# Fitting a minibinder to a DinB family protein

How can a small protein cover greasy side chains without stranding the charges beside them? This largely helical site on a DinB family protein from Actinomycetes mixes aliphatic and aromatic residues with acids and arginines. Shielding nonpolar surface from water is generally favorable, but a charge that loses its water needs a partner in return.

Target sequence: MPLVEAELDRRHPDRPKFRPTTPDGFREAWDLNERLWEATVARARRLPPDRLHESVDGEWSFIQTLRHLAFATESESWVGRCILGDSSPWHPLSLPWDQMDPRPGVPHDRDARPSLDEALALRLEGMAMTRRMVGSLTDERLDSRTEPLMGPGWPDEGETFPVRECLLVVLNEEWWHRIFAERDLAALEERG

Starting minibinder, 63 residues: MREKVLKMIEILKKELSGMTPSQQKEYVKELIKNDEFLEMVVHARFKGGPTFEFVRIVDKALS

Backbone model:
């Protein structure tokens, strides 16, 4: 989809920074991601705490978005399980997508309502893990594949993935969920 | 957005079935300039499941 990517880049001039090709590029992208998310979290903190559990247009709440990022990306599925080889990395407060079939070790507590600080504690731990991983990233590692995944969970046991693709998925999730979160925060601010 | 994407899948299947590959490409090139259509593509990429068919249709037409 090169034409779709071009239209997305035109609308979001900073988006290409989230598609790096080198280890230094990934380190720079992660630094930028951390700064951008700090700003989004600061914006969220100015809302009444209950507002952070509200859905906009039937999508996940701000808190649910943070819980999902922990599940899908940095500390758990793509980095913890795939790149780092942790067979069961999932924290009880992380949130898979609604239609995932139950799997051993994967949490499914949709009704949990952690505070912003509790959700951030989980998220910041995962972000620090990813920072350490990209900090030691080499060309050789970036061009390698994961070992076959061990144990039940998500992604499926026995699969392998290019390490580069795992990291690109993580950055893509971080980018788009932040864009969606900013749109939703604007709507929540208008609710007063 | 899920329901919009599912409806758009059916619309595109019907519209594209009467076009050549070249016509399909030009038609979809104009659609991706629309903000809501592009948001549907992004949504379908993230949510997967039945909506991923939308990604497949768009990619095929633009190839």
């Amino acid at each position: 989809m090169p034409l779709v990517e071009a239209e997305l880049d035109r609308r979001h001039p900073d988006r290409p920074k989230f598609r790096p090709t080198t280890p230094d590029g990934f380190r720079e992208a992660w630094d930028l991601n951390e700064r951008l998310w700090e700003a989004t979290v600061a914006r969220a903190r100015r809302l009444p705490p209950d507002r952070l559990h509200e859905s906009v247009d039937g999508e996940w709440s701000f808190i649910q978005t943070l819980r999902h990022l922990a599940f899908a990306t940095e500390s758990e599925s793509w980095v913890g399980r795939c790149i780092l080889g942790d067979s069961s990395p999932w924290h009880p407060l992380s949130l898979p997508w609604d239609q995932m079939d139950p799997r051993p070790g994967v949490p499914h507590d949709r009704d949990a309502r952690p505070s912003l600080d509790e959700a951030l504690a989980l998220r910041l731990e995962g972000m620090a893990m990813t920072r350490r991983m990209v900090g030691s990233l080499t060309d050789e590692r970036l061009d390698s594949r994961t070992e076959p995944l061990m144990g039940p969970g998500w992604p499926d046991e026995g699969e392998t993935f290019p390490v580069r693709e795992c990291l690109l998925v993580v950055l893509n999730e971080e980018w788009w969920h932040r864009i969606f979160a900013e749109r939703d925060l604007a709507a929540l601010e208008e609710r007063g | 957005m899920r329901e919009k994407v599912l409806k758009m899948i059916e619309i595109l299947k019907k519209e594209l079935s009467g076009m050549t590959p070249s016509q399909q490409k030009e038609y979809v090139k104009e659609l991706i300039k629309n903000d809501e259509f592009l948001e549907m593509v992004v949504h379908a990429r993230f949510k997967g499941g039945p909506t991923f068919e939308f990604v497949r249709i768009v990619d095929k037409a633009l190839s």

All structures here are predicted, and the binding outcomes are computed from them rather than measured. Each trial makes one mutation in the reference, the best binder up to that point, which at first is the starting design.

## Trial 1: L62N

Problem. Binder L62 lies in helix 4. Its contacts are unknown, because the starting design cannot be placed reliably on the target. What does asparagine do here?

Solution. L62N is expected to reduce affinity, so leucine stays. The variant's placement is also uncertain. Asparagine is more polar than leucine and less suited to helices, and either property could contribute.

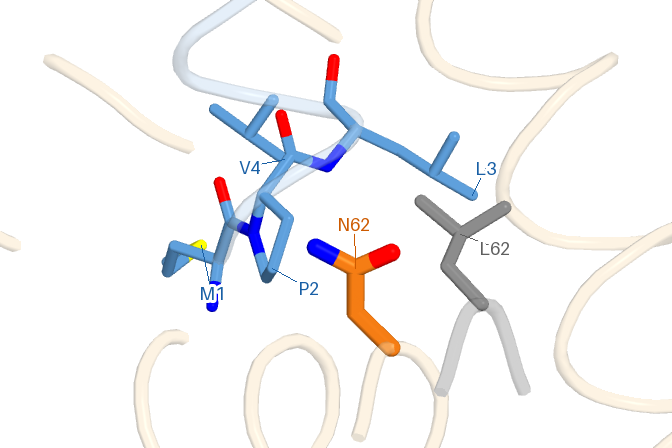
Binder mutation L62N, with the old side chain in gray, the new one in orange and target M1, P2, L3 and V4 in blue. Here and below, any dashes link polar atoms that lie close in one sampled model; a bond that most other predictions lack is treated as absent in the text.

## Trial 2: D59L

Problem. Binder D59, also in helix 4, has no contacts that can be assigned. What follows when its carboxylate gives way to a hydrophobic leucine?

Solution. The mutation is expected to reduce affinity and is dropped. Neither version has a dependable binding geometry, so contacts cannot explain the result.

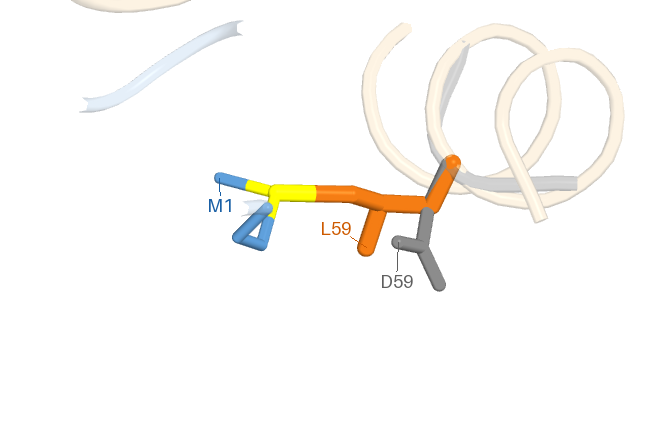
D59L and target M1, with the old binder laid onto the new pose.

## Trial 3: L62M

Problem. The partners of binder L62 in helix 4 remain undefined. How does methionine, nonpolar but unbranched, compare with leucine?

Solution. Methionine is expected to reduce affinity, and the reference keeps L62. The model again fails to settle on a placement. Since both a polar and a nonpolar replacement fall short, leucine's particular shape may matter.

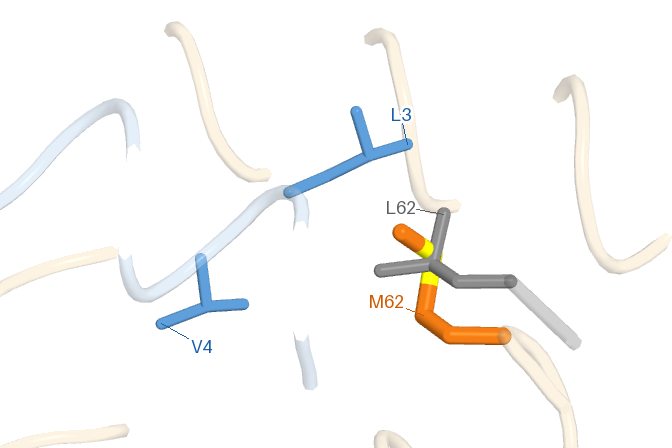
L62M shown with target L3 and V4.

## Trial 4: L38Q

Problem. Binder L38 sits in helix 3, with no trustworthy picture of what it touches. What is the effect of glutamine, which ends in a polar amide?

Solution. Reduced affinity is expected, so L38 remains. Lost hydrophobic character is a plausible cause, although the modelled complex is too uncertain to confirm it.

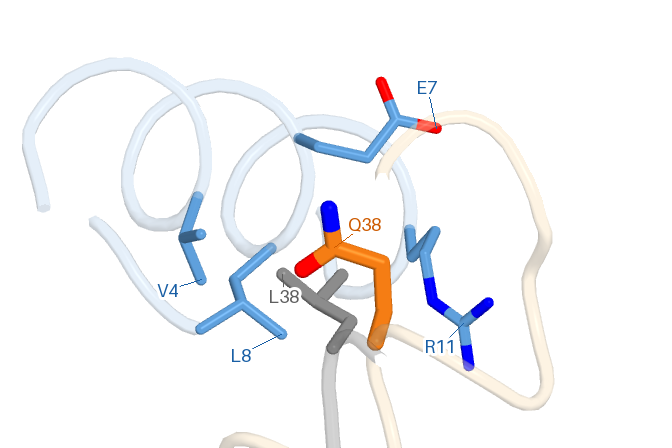
L38Q shown with target V4, E7, L8 and R11.

## Trial 5: R45M

Problem. Binder R45 in helix 3 likewise has no established partners. Methionine keeps a long side chain but removes the positive charge. How does it fare?

Solution. Predicted affinity is about the same, and the reference retains arginine. With both placements in doubt, the result says little about the role of this charge.

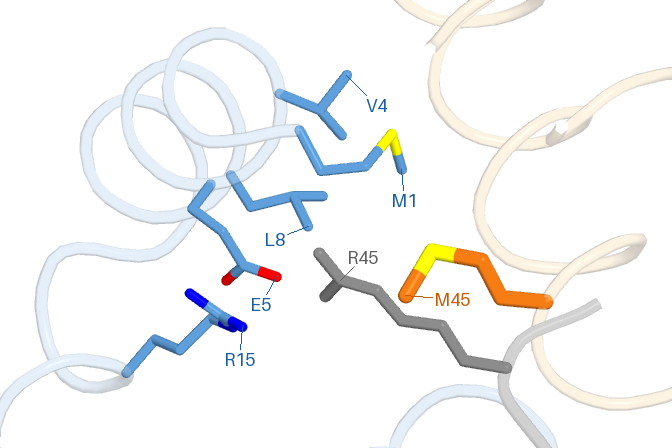
R45M shown with target M1, V4, E5, L8 and R15.

## Trial 6: V42M

Problem. Binder V42 is a compact, branched residue in helix 3 whose contacts are unresolved. What happens with the longer methionine?

Solution. V42M is expected to reduce affinity and is set aside. No reliable complex emerges. The position may have limited room, though no contacts are available to support that inference.

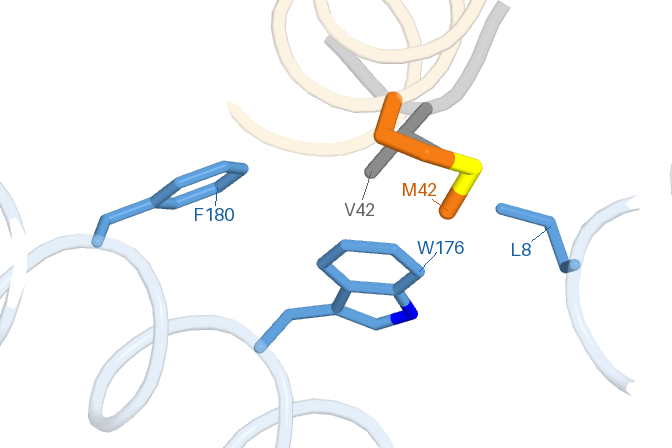
V42M shown with target L8, W176 and F180.

## Trial 7: R2K

Problem. Binder R2 lies in helix 1, with no known target partner. Lysine carries the same charge on a smaller end group. What does the exchange do?

Solution. Affinity is expected to stay roughly level, so R2 is kept. The lysine makes no consistent contact with the target, which may be why this conservative mutation matters so little.

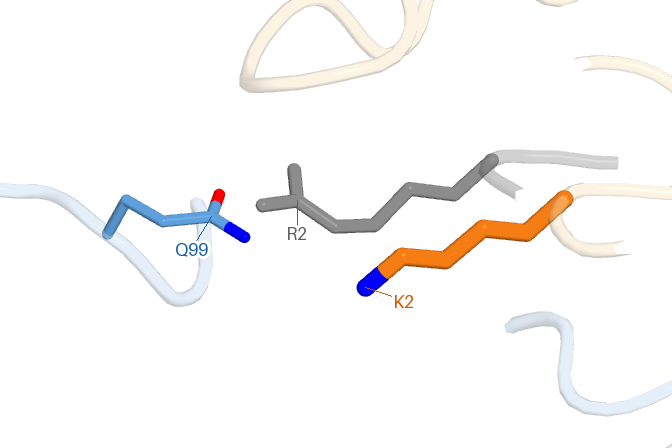
R2K shown with target Q99.

## Trial 8: F46V

Problem. Binder F46 puts a large aromatic ring on helix 3, and its contacts cannot be read from the uncertain starting model. How does the smaller valine compare?

Solution. F46V is expected to enhance affinity, and this variant becomes the reference. The binder now has a defined placement, with V46 resting against target W176, H177 and F180. A likely reading is that phenylalanine is too bulky or wrongly shaped for this cluster of rings, while valine lets the helix settle against it.

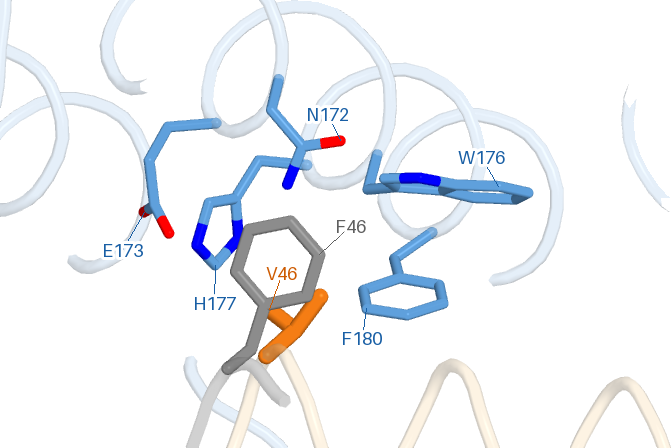
F46V shown with target N172, E173, W176, H177 and F180.

## Trial 9: E39D

Problem. Binder E39 in helix 3 only grazes target R183. Aspartate keeps the negative charge on a side chain one carbon shorter. What is the outcome?

Solution. The shorter acid is expected to enhance affinity and is carried forward. D39 forms a salt bridge with target R11. Binder D35 also comes to lie against R11, while binder L38 loses its packing there. Aspartate probably holds its charge in a better position for this arginine, though the neighboring shifts may contribute.

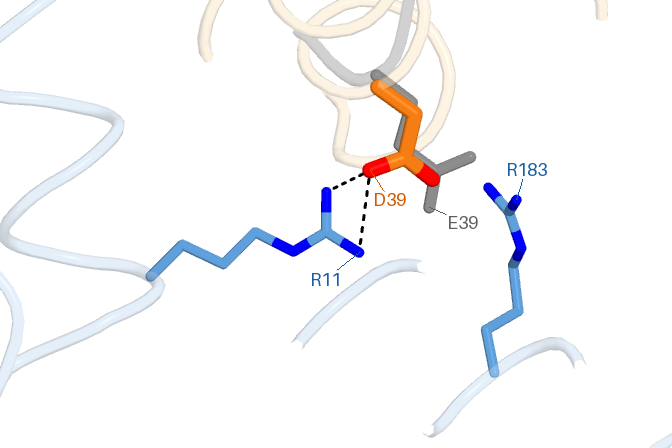
E39D shown with target R11 and R183.

## Trial 10: V46I

Problem. Binder V46 in helix 3 contacts target W176, H177 and F180. What comes of isoleucine, similarly branched but one carbon larger?

Solution. Enhanced affinity is expected, and I46 enters the reference. It meets the same target residues, and binder L38 regains its contact with target R11. Isoleucine may fill the space more completely than valine while avoiding the bulk of a phenylalanine ring.

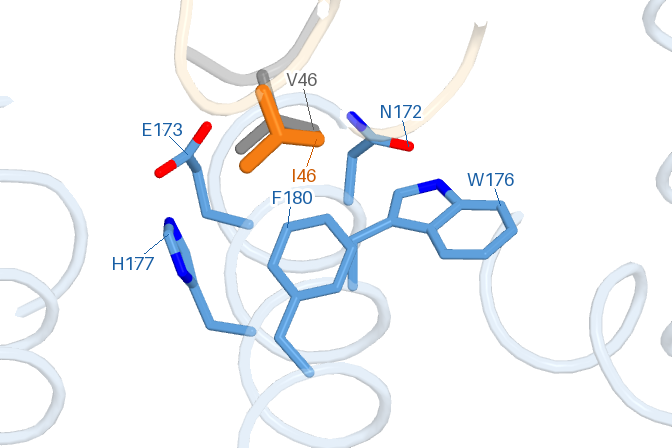
V46I shown with target N172, E173, W176, H177 and F180.

## Trial 11: G49Q

Problem. Binder G49 lies in a loop and brushes target Q99. What changes when glutamine supplies a side chain capable of hydrogen bonding?

Solution. G49Q is expected to leave affinity about where it is, so glycine stays. Glutamine also makes only marginal contact with Q99, which suggests that its amide finds no useful partner.

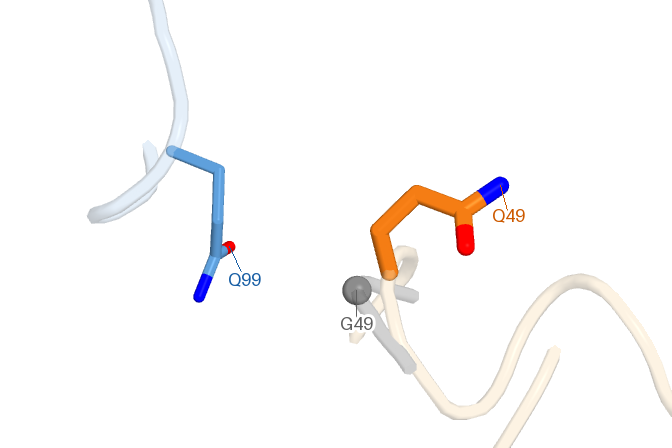
G49Q shown with target Q99.

## Trial 12: K25A

Problem. Binder K25 in helix 2 makes glancing contact with target L3. Alanine removes its charge and most of its length. How does the design respond?

Solution. The mutation is expected to reduce affinity, and K25 is retained. Alanine has no persistent target contact, while binder D35 gains a backbone hydrogen bond with target R11. These changes do not readily explain the loss. Lysine might help through longer-range electrostatics or by supporting the binder's fold.

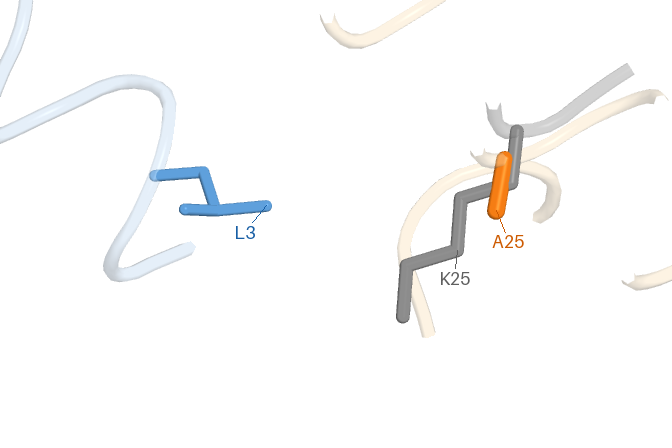
K25A shown with target L3.

## Trial 13: V42A

Problem. In the current reference, binder V42 in helix 3 lies against target L8, W176 and F180. What results from trimming it to alanine?

Solution. Alanine is expected to enhance affinity and joins the reference. Of those partners, A42 keeps only W176. Its small size may let the helix seat more comfortably, and alanine also favors helices more than valine does. Limited room would fit the earlier loss with methionine too, although that trial uses a different reference.

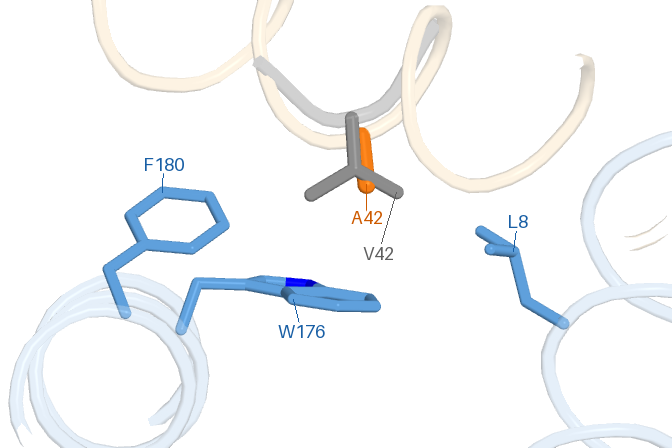
V42A shown with target L8, W176 and F180.

## Trial 14: K33R

Problem. Binder K33 in helix 2 makes a backbone hydrogen bond with target R10. What is the effect of arginine, with its broader positive end group?

Solution. Little change in affinity is expected, and the reference keeps lysine. R33 preserves the backbone hydrogen bond and adds no other contact, so the interaction appears indifferent to which basic side chain is present.

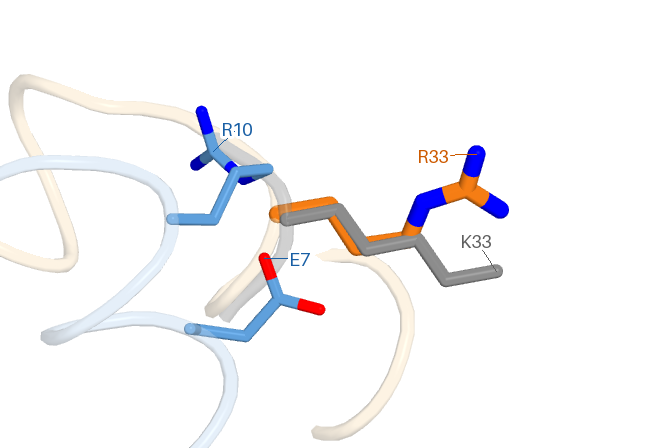
K33R shown with target E7 and R10.

## Trial 15: D39E

Problem. Binder D39 in helix 3 forms a salt bridge with target R11. With A42 and I46 now in the binder, how does glutamate fare?

Solution. D39E is expected to reduce affinity, so aspartate stays. The salt bridge disappears, and E39 merely skims target H12 and R183. Together with trial 9, this suggests that the acid's reach matters even when its charge is unchanged.

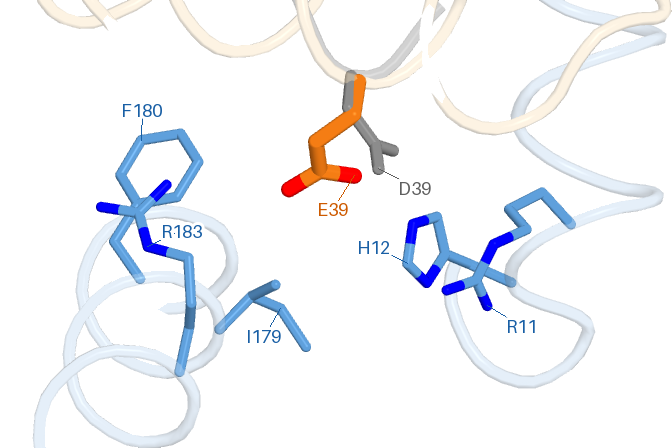
D39E shown with target R11, H12, I179, F180 and R183.

## The design with E39D, V42A and F46I

The best design overall is the reference from trial 13, which differs from the start by E39D, V42A and F46I. Together these mutations are expected to enhance affinity greatly, and the interface is predicted with confidence.

Final sequence: MREKVLKMIEILKKELSGMTPSQQKEYVKELIKNDEFLDMVAHARIKGGPTFEFVRIVDKALS

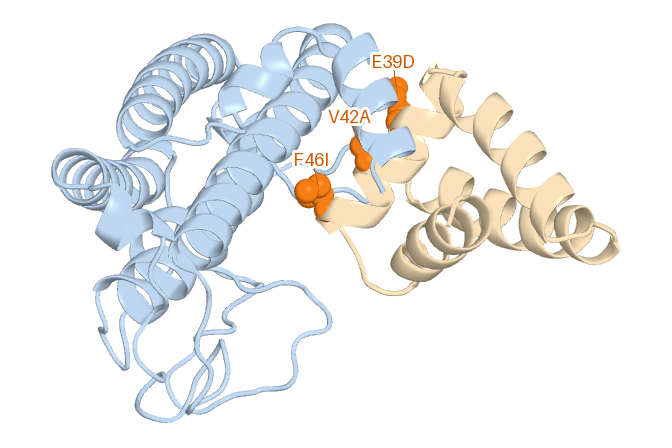
The whole final complex, with the target in pale blue, the binder in pale orange and the side chains that differ from the start as orange spheres.

## What this target wants from a binder

The predictions favor an interface built around binder helix 3, with carefully sized side chains facing the target's aromatic cluster. At binder position 46, against target W176, H177 and F180, isoleucine ranks above valine, and valine above phenylalanine. One helical turn away, position 42 does best with a small alanine against W176.

Binder position 39 favors aspartate, which pairs with target R11. Other salt bridges in the final model join binder D35 to target R10 and R11, binder R45 to target E5, and binder K47 to target E59, with K47 also resting on target F180. D35 and K47 are untested by mutation. The value of R45 is unclear, since it also sits near the like charge of target R15, and replacing it in the starting design changes little.

Leucine is favored at binder positions 38 and 62. In the final model, L38 lies against target E7, L8 and R11, and L62 against target M1 and L3, which may account for the early losses at those positions. Binder helix 2 extends the interface: K29 meets target L3, I32 covers target L3, V4 and E7, and either lysine or arginine at position 33 supports a backbone hydrogen bond with target R10.

The predictions argue against extra bulk at binder position 42, phenylalanine at 46, glutamate at 39, polar amides at 38 or 62, and methionine at 62. They also favor keeping K25 over alanine and D59 over leucine, although the contacts give no clear reason for either preference.